The target, a bacterial D-ribose pyranase: MKKRGIINAQLAGLIAGLGHKDTFMIGDGGMPIPKGVEIVDLALCGGVPTFRQVMDAILDEAEIEQYTIANEIEEKNPELLTYIREKLPSAEGNMVPHTELKEMSRNVKFAVRTGEFTPYPNIILRAGVAFPA

The starting binder, a nanobody: QLQLVESGGGLVQPGGSLRLSCEASGSISGIILMAWYRQAPGKQRELVAWIAIFGKTLYADSVKGRFTISRDNAKNTVYLQMNSLRPEDTAIYYCAAEQYTDEDREEHWGKGTPVTVSS

Backbone model:
Amino acid sequence: MKKRGIINAQLAGLIAGLGHKDTFMIGDGGMPIPKGVEIVDLALCGGVPTFRQVMDAILDEAEIEQYTIANEIEEKNPELLTYIREKLPSAEGNMVPHTELKEMSRNVKFAVRTGEFTPYPNIILRAGVAFPA
Amino acid sequence: QLQLVESGGGLVQPGGSLRLSCEASGSISGIILMAWYRQAPGKQRELVAWIAIFGKTLYADSVKGRFTISRDNAKNTVYLQMNSLRPEDTAIYYCAAEQYTDEDREEHWGKGTPVTVSS
């Protein structure tokens, strides 16, 4: 058994397999998954796991250089926006219309479904270089 | 196919209270969030509050501490309790719902209920 970190075997393997500039997505409990994108479905029930719980676990193990989120989050889920900025202060943050975020999601290496149902809890993350790699 | 019907609006004096109701009917499966918006004459529609399927809520800063959103799942109804009303709360109040249908998260709107706060 791993002593710490992500214990879900599928997710742990995918995080370990991230190369520089690979992208992946964390999204809401009903998010549509593009054809050809591997799905890590963590949703147990409504609100479990939260977006924050999944982000915390991933950011503890992965270096992220850039993220992209929807413009709409600023009005409709400002508390989540604040959380994202707090957790990724050194990454390049990009905001785009939600429709563009959906189009970008077609090209991610994998997508993680959470139990989150608050508005616009979708983020595309780009892996950076872990130090010391 | 999803219908949202607001009620409870009206005329009230400053400092008074109103309780708005929004009943969802028809194709209600997949509703994951319900919200109240408001639109004053000549202004853009603005978010007032929402409540998500698992009970988390969010309030606009202008109404925090005065307004409370709640839900009765048995009645498919969301409420907005509005206390300490001010003239600037005067608006048409709209119920909205976010629903998963097919492969999308879609937003649906009621027709609105007017609220007037004046002496």
């Amino acid at each position: 058994m791993k002593k710490r970190g992500i214990i879900n075997a599928q997710l742990a393997g995918l995080i370990a397999g991230l190369g520089h500039k690979d992208t992946f997505m964390i999204g809401d409990g009903g998010m549509p998954i593009p054809k050809g994108v591997e799905i890590v479905d963590l949703a147990l029930c409504g609100g479990v796991p939260t977006f924050r719980q999944v982000m915390d676990a991933i950011l503890d193990e992965a270096e992220i250089e850039q993220y992209t989120i929807a413009n709409e989050i600023e009005e409709k889920n400002p508390e989540l926006l604040t959380y994202i900025r707090e957790k990724l202060p050194s990454a390049e943050g990009n905001m785009v219309p939600h429709t563009e975020l959906k189009e970008m999601s077609r090209n991610v290496k994998f997508a993680v479904r959470t139990g989150e149902f608050t508005p616009y809890p979708n983020i595309i993350l780009r892996a950076g270089v872990a130090f010391p790699a | 196919q999803l219908q949202l019907v607001e009620s409870g609006g009206g005329l009230v004096q400053p400092g008074g209270s109103l309780r708005l109701s929004c009943e969802a009917s028809g194709s209600i499966s997949g509703i994951i969030l319900m919200a109240w918006y408001r639109q004053a004459p000549g202004k853009q529609r603005e978010l007032v509050a929402w409540i998500a399927i698992f009970g988390k809520t969010l309030y606009a800063d202008s109404v925090k501490g005065r307004f409370t959103i709640s839900r009765d799942n048995a009645k498919n109804t969301v409420y907005l309790q509005m206390n300490s009303l001010r003239p600037e709360d005067t608006a048409i109040y709209y119920c909205a719902a976010e629903q998963y249908t097919d492969e999308d998260r879609e937003e649906h709107w009621g027709k609105g209920t007017p609220v007037t706060v004046s002496s």

The site centres on a target loop carrying Phe117, Thr118 and Pro119, against which the binder lays Ile32 and Leu33 of CDR1, Trp50, Ile53 and Phe54 of CDR2, and Tyr100 of CDR3. Around it, the target's Asp28, Lys76 and Lys102 form salt bridges with the binder's Arg105, Glu107 and Asp104, respectively. Numbering runs sequentially along each chain and follows no antibody scheme. Every structure and binding outcome described here is computed, not measured.

## Design 1: position 58

Mutating leucine 58 to valine is predicted to leave the binder holding the target far less tightly. Leu58 rests against the target's Pro78, whereas the valine design cannot be placed reliably on the target. Valine is shorter and branches next to the backbone, so it may fail to reach the proline ring. The starting binder remains the reference.

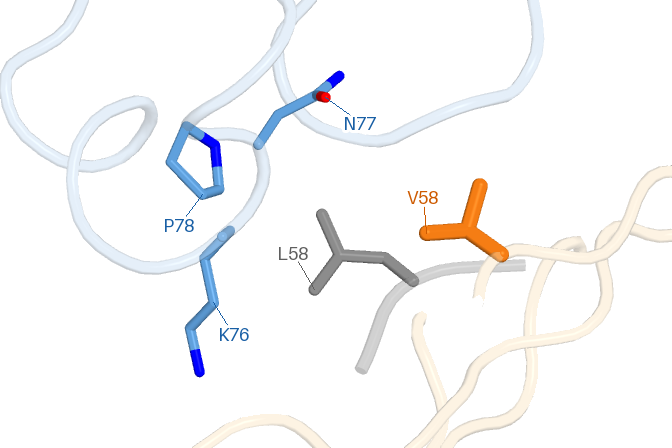
Leucine 58 (gray) to valine (orange), with the target's Lys76, Asn77 and Pro78 in blue. These views use one predicted model apiece and draw its polar contacts as dashes; the description keeps to bonds found in a majority of the models.

## Design 2: position 105

The mutation is arginine 105 to glutamate, and the predicted effect is a looser hold. Arg105 pairs with the target's Asp28 and hydrogen-bonds to the backbone of its Phe117. No dependable pose emerges with glutamate, plausibly because it sets one negative charge beside another and cannot donate that hydrogen bond. The reference stands.

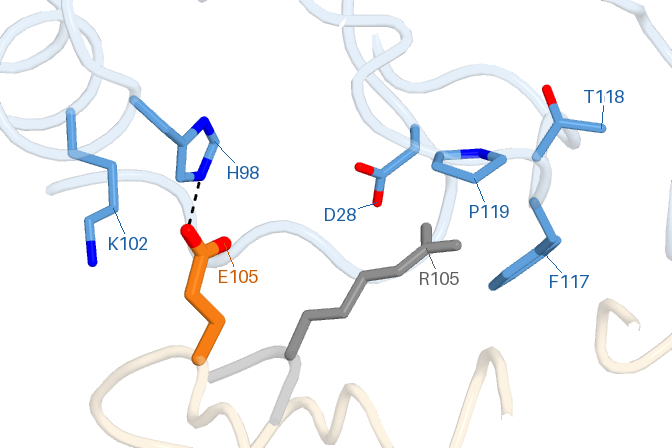
Arginine 105 to glutamate, with target residues including Asp28 and Phe117.

## Design 3: positions 32 and 58

If the binder's isoleucine 32 goes to tyrosine and leucine 58 to glycine, it is expected to bind far worse. The original residues touch the target's Phe117 and Pro78, respectively, and the new design finds no convincing placement. Removing the side chain at 58 fits the valine result, though a bulky Tyr32 could also contribute. Neither mutation is kept.

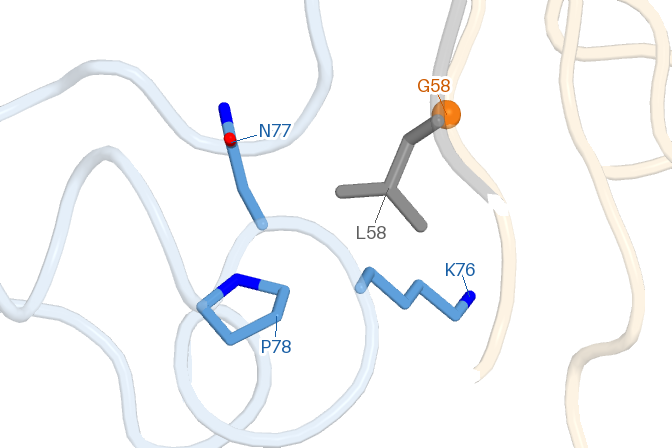
Leucine 58 to glycine, with the target's Lys76, Asn77 and Pro78.

## Design 4: positions 32 and 58

Mutating isoleucine 32 to methionine and leucine 58 to phenylalanine leaves predicted binding about as tight as before. Met32 takes over the contact with the target's Phe117, and Phe58 the one with Pro78, although the binder's Tyr100 loses touch with Phe117. These hydrophobic replacements appear to do much the same work as the originals, and the reference is unchanged.

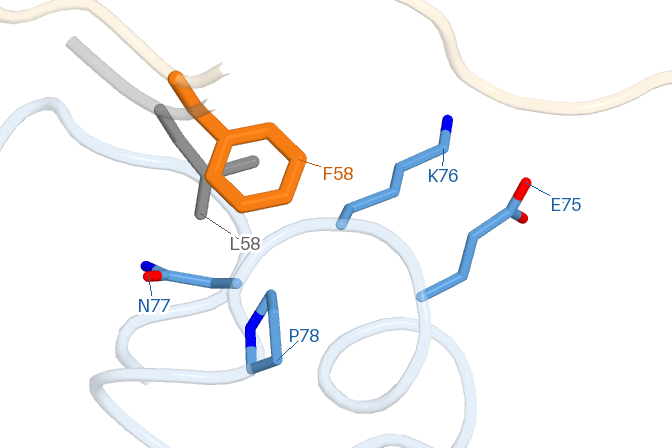
Leucine 58 to phenylalanine, with target residues Glu75 through Pro78.

## Design 5: positions 32 and 58

The mutations are isoleucine 32 to valine and leucine 58 to tyrosine, and the predicted hold is tighter. Val32 still meets the target's Phe117, while Tyr58 keeps the Pro78 contact and extends to Glu79. Aromatic rings stack well on proline, and a hydroxyl may suit the polar surroundings, but the two mutations' contributions cannot be separated. This design becomes the reference.

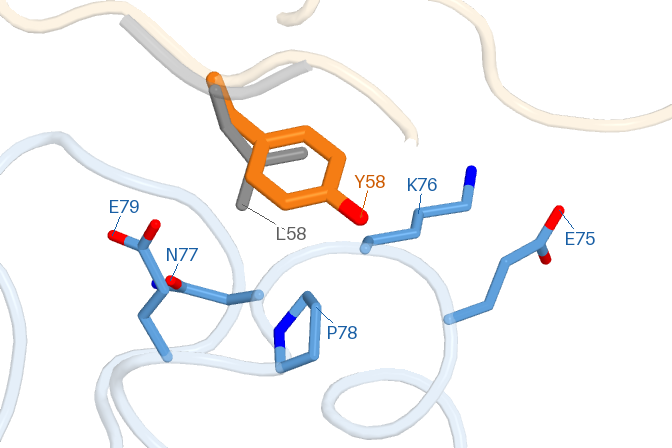
Leucine 58 to tyrosine, with target residues Glu75 through Glu79.

## Design 6: positions 54 and 105

With phenylalanine 54 changed to leucine and arginine 105 to tyrosine, the binder is predicted to bind much worse. In the reference, Phe54 lies against the target's Gly46 and Phe117, and Arg105 bonds to the Phe117 backbone, now without its salt bridge. The new pose is too uncertain to show which mutation matters more, and both are dropped.

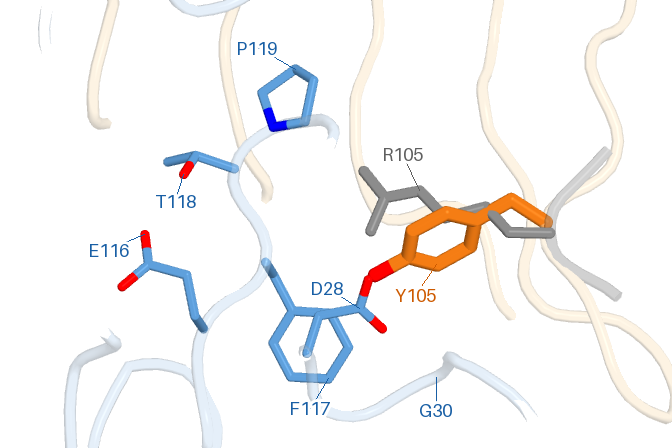
Arginine 105 to tyrosine, with target residues including Asp28 and Phe117.

## Design 7: position 53

Mutating isoleucine 53 to leucine is expected to leave the binder holding about as tightly. Ile53 touches the target's Phe117, while Leu53 makes no persistent contact with the target, which suggests that this particular contact contributes little. The reference keeps isoleucine.

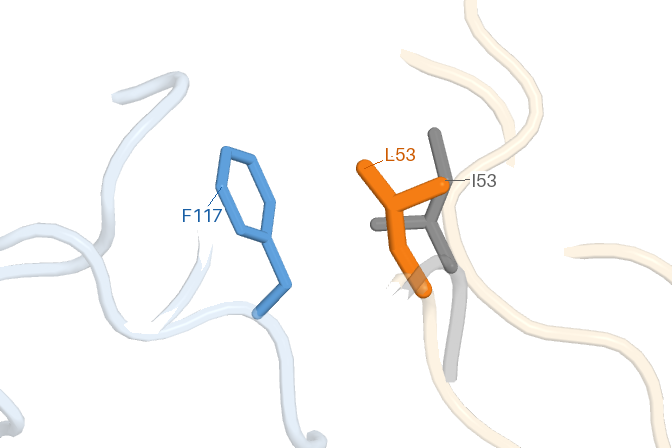
Isoleucine 53 to leucine, with the target's Phe117.

## Design 8: position 50

The mutation is tryptophan 50 to valine, and the computed hold is far looser. Trp50 covers the target's Thr118 and Pro119 and hydrogen-bonds to the backbone of its Lys76, bridging two parts of the site. Valine has neither the broad ring nor its NH donor, which may explain why no reliable pose is found. Tryptophan stays.

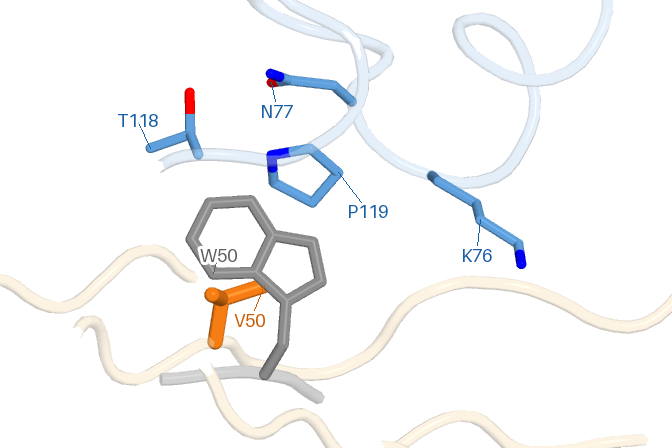
Tryptophan 50 to valine, with the target's Lys76, Asn77, Thr118 and Pro119.

## Design 9: positions 32 and 54

If valine 32 goes to leucine and phenylalanine 54 to glutamine, the binder is predicted to bind better. Leu32 preserves the contact with the target's Phe117. Where Phe54 offers only nonpolar contact, Gln54 lies along the target's Gly46 and Gly47 and hydrogen-bonds to Glu116 and the Phe117 backbone. An amide, which both donates and accepts hydrogen bonds, seems well matched to this loop edge.

Elsewhere, the binder's Ala52 now touches the target's Thr118, and its Asp104 and Arg105 gain hydrogen bonds to the target's His98 and Thr118 backbone, respectively. Both mutations enter the reference.

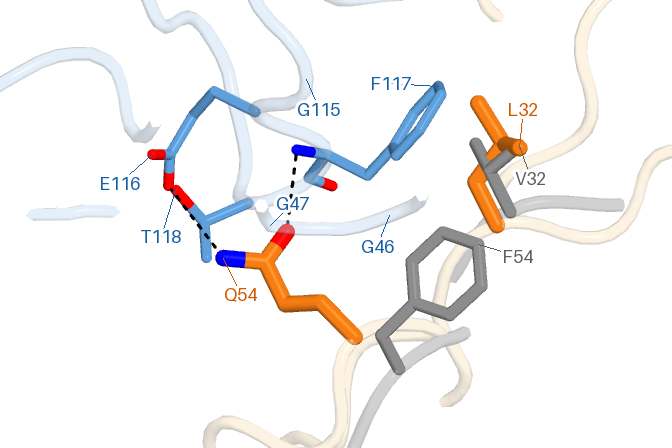
Phenylalanine 54 to glutamine and valine 32 to leucine, with target residues including Gly46, Gly47, Glu116 and Phe117.

## Design 10: position 32

Returning leucine 32 to valine is predicted to leave the binder holding more tightly. Either residue touches the target's Phe117. The newly gained hydrogen bonds of Asp104 and Arg105 disappear, as does the close packing of Asp104 against the target's Lys102, so the contacts do not explain the gain. This design becomes the reference. It differs from design 5 only at position 54, which credits Gln54 with a predicted benefit of its own.

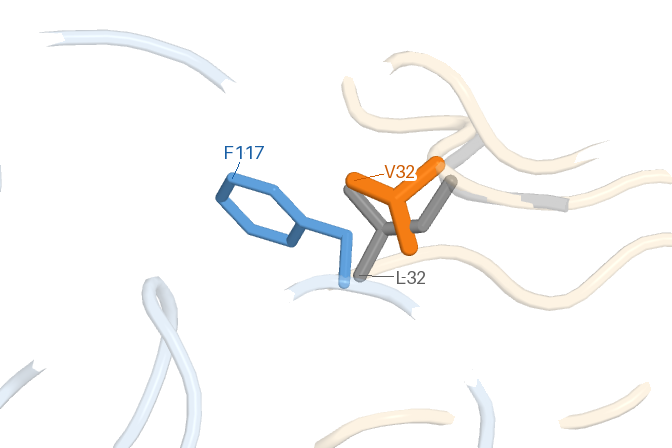
Leucine 32 to valine, with the target's Phe117.

## Design 11: positions 54 and 105

The mutations are glutamine 54 to asparagine and arginine 105 to methionine, and the expected hold is much looser. Asn54 only grazes the target's Gly46, Gly47 and Phe117, its amide apparently a carbon short of making glutamine's hydrogen bonds. Met105 gives up the bond to the Phe117 backbone and just brushes the target's Tyr120. Either loss could be responsible, and the reference stands.

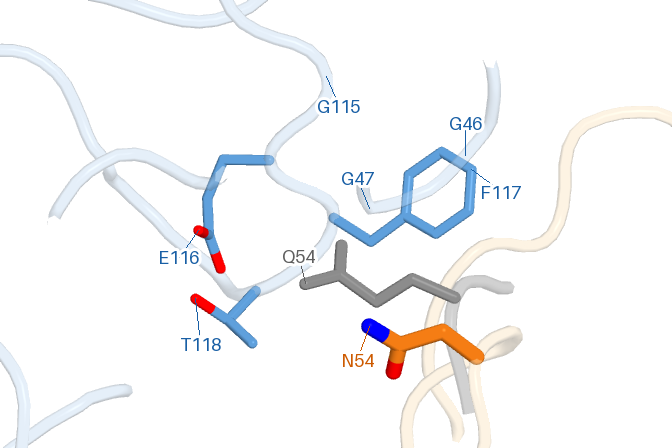
Glutamine 54 to asparagine, with target residues including Gly46, Gly47, Glu116 and Phe117.

## Design 12: positions 52 and 100

With alanine 52 changed to leucine and tyrosine 100 to threonine, the binder is predicted to bind far worse. Tyr100 hydrogen-bonds to the target's Asp28 and lies against Gly30 and Phe117, whereas Thr100 scarcely reaches Gly30. Leu52 adds contact with Phe117, but the nearby Gln54 loses its hydrogen bonds, perhaps through crowding. The damage cannot be assigned to one mutation, and neither is kept.

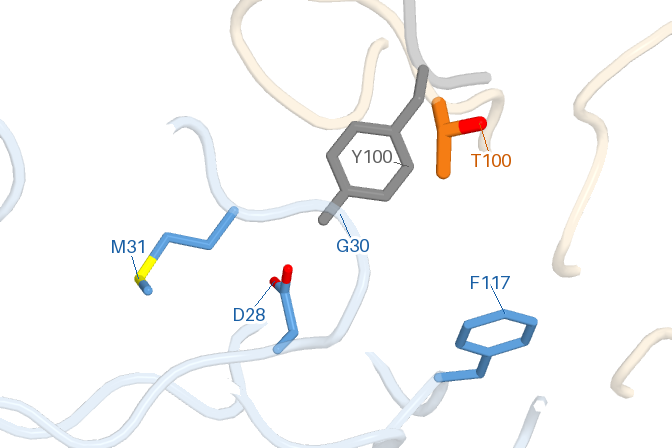
Tyrosine 100 to threonine, with the target's Asp28, Gly30, Met31 and Phe117.

## Design 13: positions 98 and 107

Mutating glutamate 98 to tryptophan and glutamate 107 to aspartate is expected to weaken binding. Glu98 hardly meets the target's Pro119, while Trp98 settles against both Pro119 and Tyr120. The shorter Asp107, however, loses the salt bridge to the target's Lys76, and the binder's Arg105 shifts its hydrogen bond from the Phe117 backbone to Tyr120. The added packing seems not to repay these changes, and the reference remains.

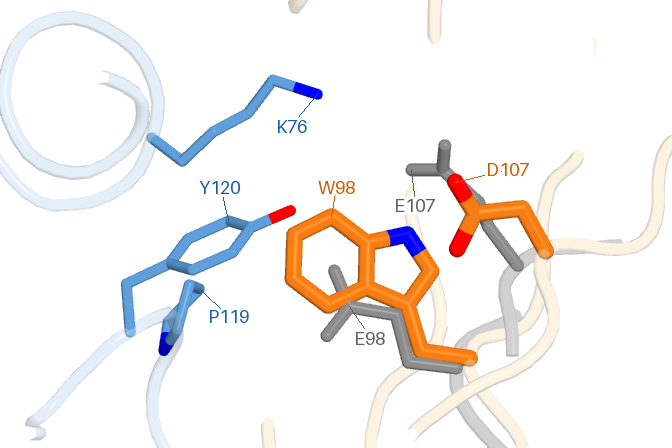
Glutamate 98 to tryptophan and glutamate 107 to aspartate, with the target's Lys76, Pro119 and Tyr120.

## Design 14: positions 33 and 52

The mutations are leucine 33 to phenylalanine and alanine 52 to arginine, and the modelled hold is far looser. Leu33 and Ala52 fit against the target's Pro119 and Thr118, respectively. Both replacements are larger and may overfill the space, though without a trustworthy pose this is conjecture. Both are discarded.

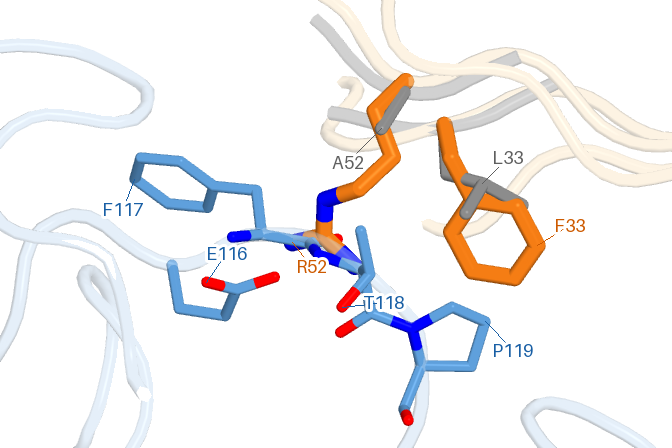
Alanine 52 to arginine and leucine 33 to phenylalanine, laid onto the reference pose, with target residues Glu116 through Pro119.

## Design 15: positions 32 and 104

If valine 32 goes to proline and aspartate 104 to glycine, the binder is predicted to bind worse. Pro32 still touches the target's Phe117, but Gly104 cannot form the salt bridge with its Lys102, and the binder's Arg105 loses its bond to the Phe117 backbone. The missing charge or altered flexibility in either loop could account for the result. Neither mutation is kept.

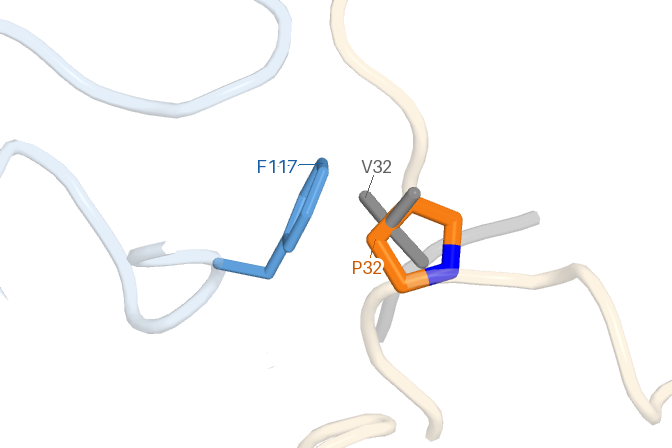
Valine 32 to proline, with the target's Phe117.

## What the target asks of a binder

The best overall is design 10: QLQLVESGGGLVQPGGSLRLSCEASGSISGIVLMAWYRQAPGKQRELVAWIAIQGKTYYADSVKGRFTISRDNAKNTVYLQMNSLRPEDTAIYYCAAEQYTDEDREEHWGKGTPVTVSS

It carries isoleucine 32 to valine, phenylalanine 54 to glutamine and leucine 58 to tyrosine. Its interface is modelled with confidence, and it is predicted to bind far better than the starting nanobody.

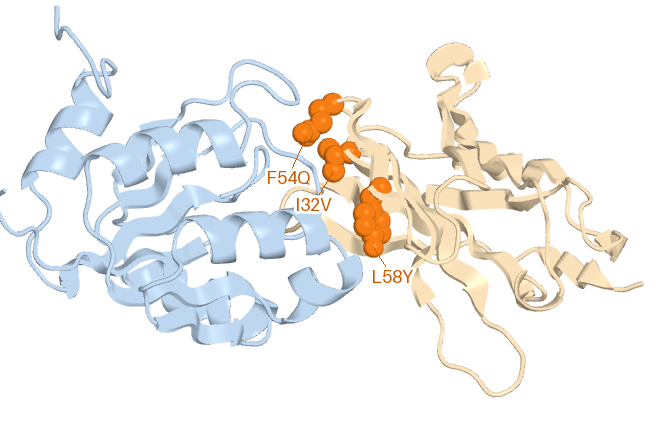
The final complex, with the target pale blue, the binder pale orange and the side chains that differ from the start as orange spheres.

The predictions favor a close fit around the target's Phe117, Thr118 and Pro119, built from large aromatics at binder positions 50 and 100 and smaller aliphatic residues at 32, 33 and 52. At 32, valine is preferred to leucine. Position 58 appears to need enough reach to cover the target's Pro78, as tyrosine does in the final complex, where the neighbouring Glu79 pairs with the binder's Lys56.

They also favor long polar side chains at the loop's edges: Gln54 and Arg105 for the target's Phe117 backbone, with Gln54 also serving Glu116. The binder's Asp104 and Glu107 supply negative charges opposite the target's Lys102 and Lys76. The evidence for positions 33, 52, 100, 104 and 107 comes from paired mutations and is less certain.

The changes they disfavor are valine at 50 or 58, charge reversal at 105 and, more tentatively, added bulk at 33 and 52 or shorter side chains at 54, 100, 104 and 107.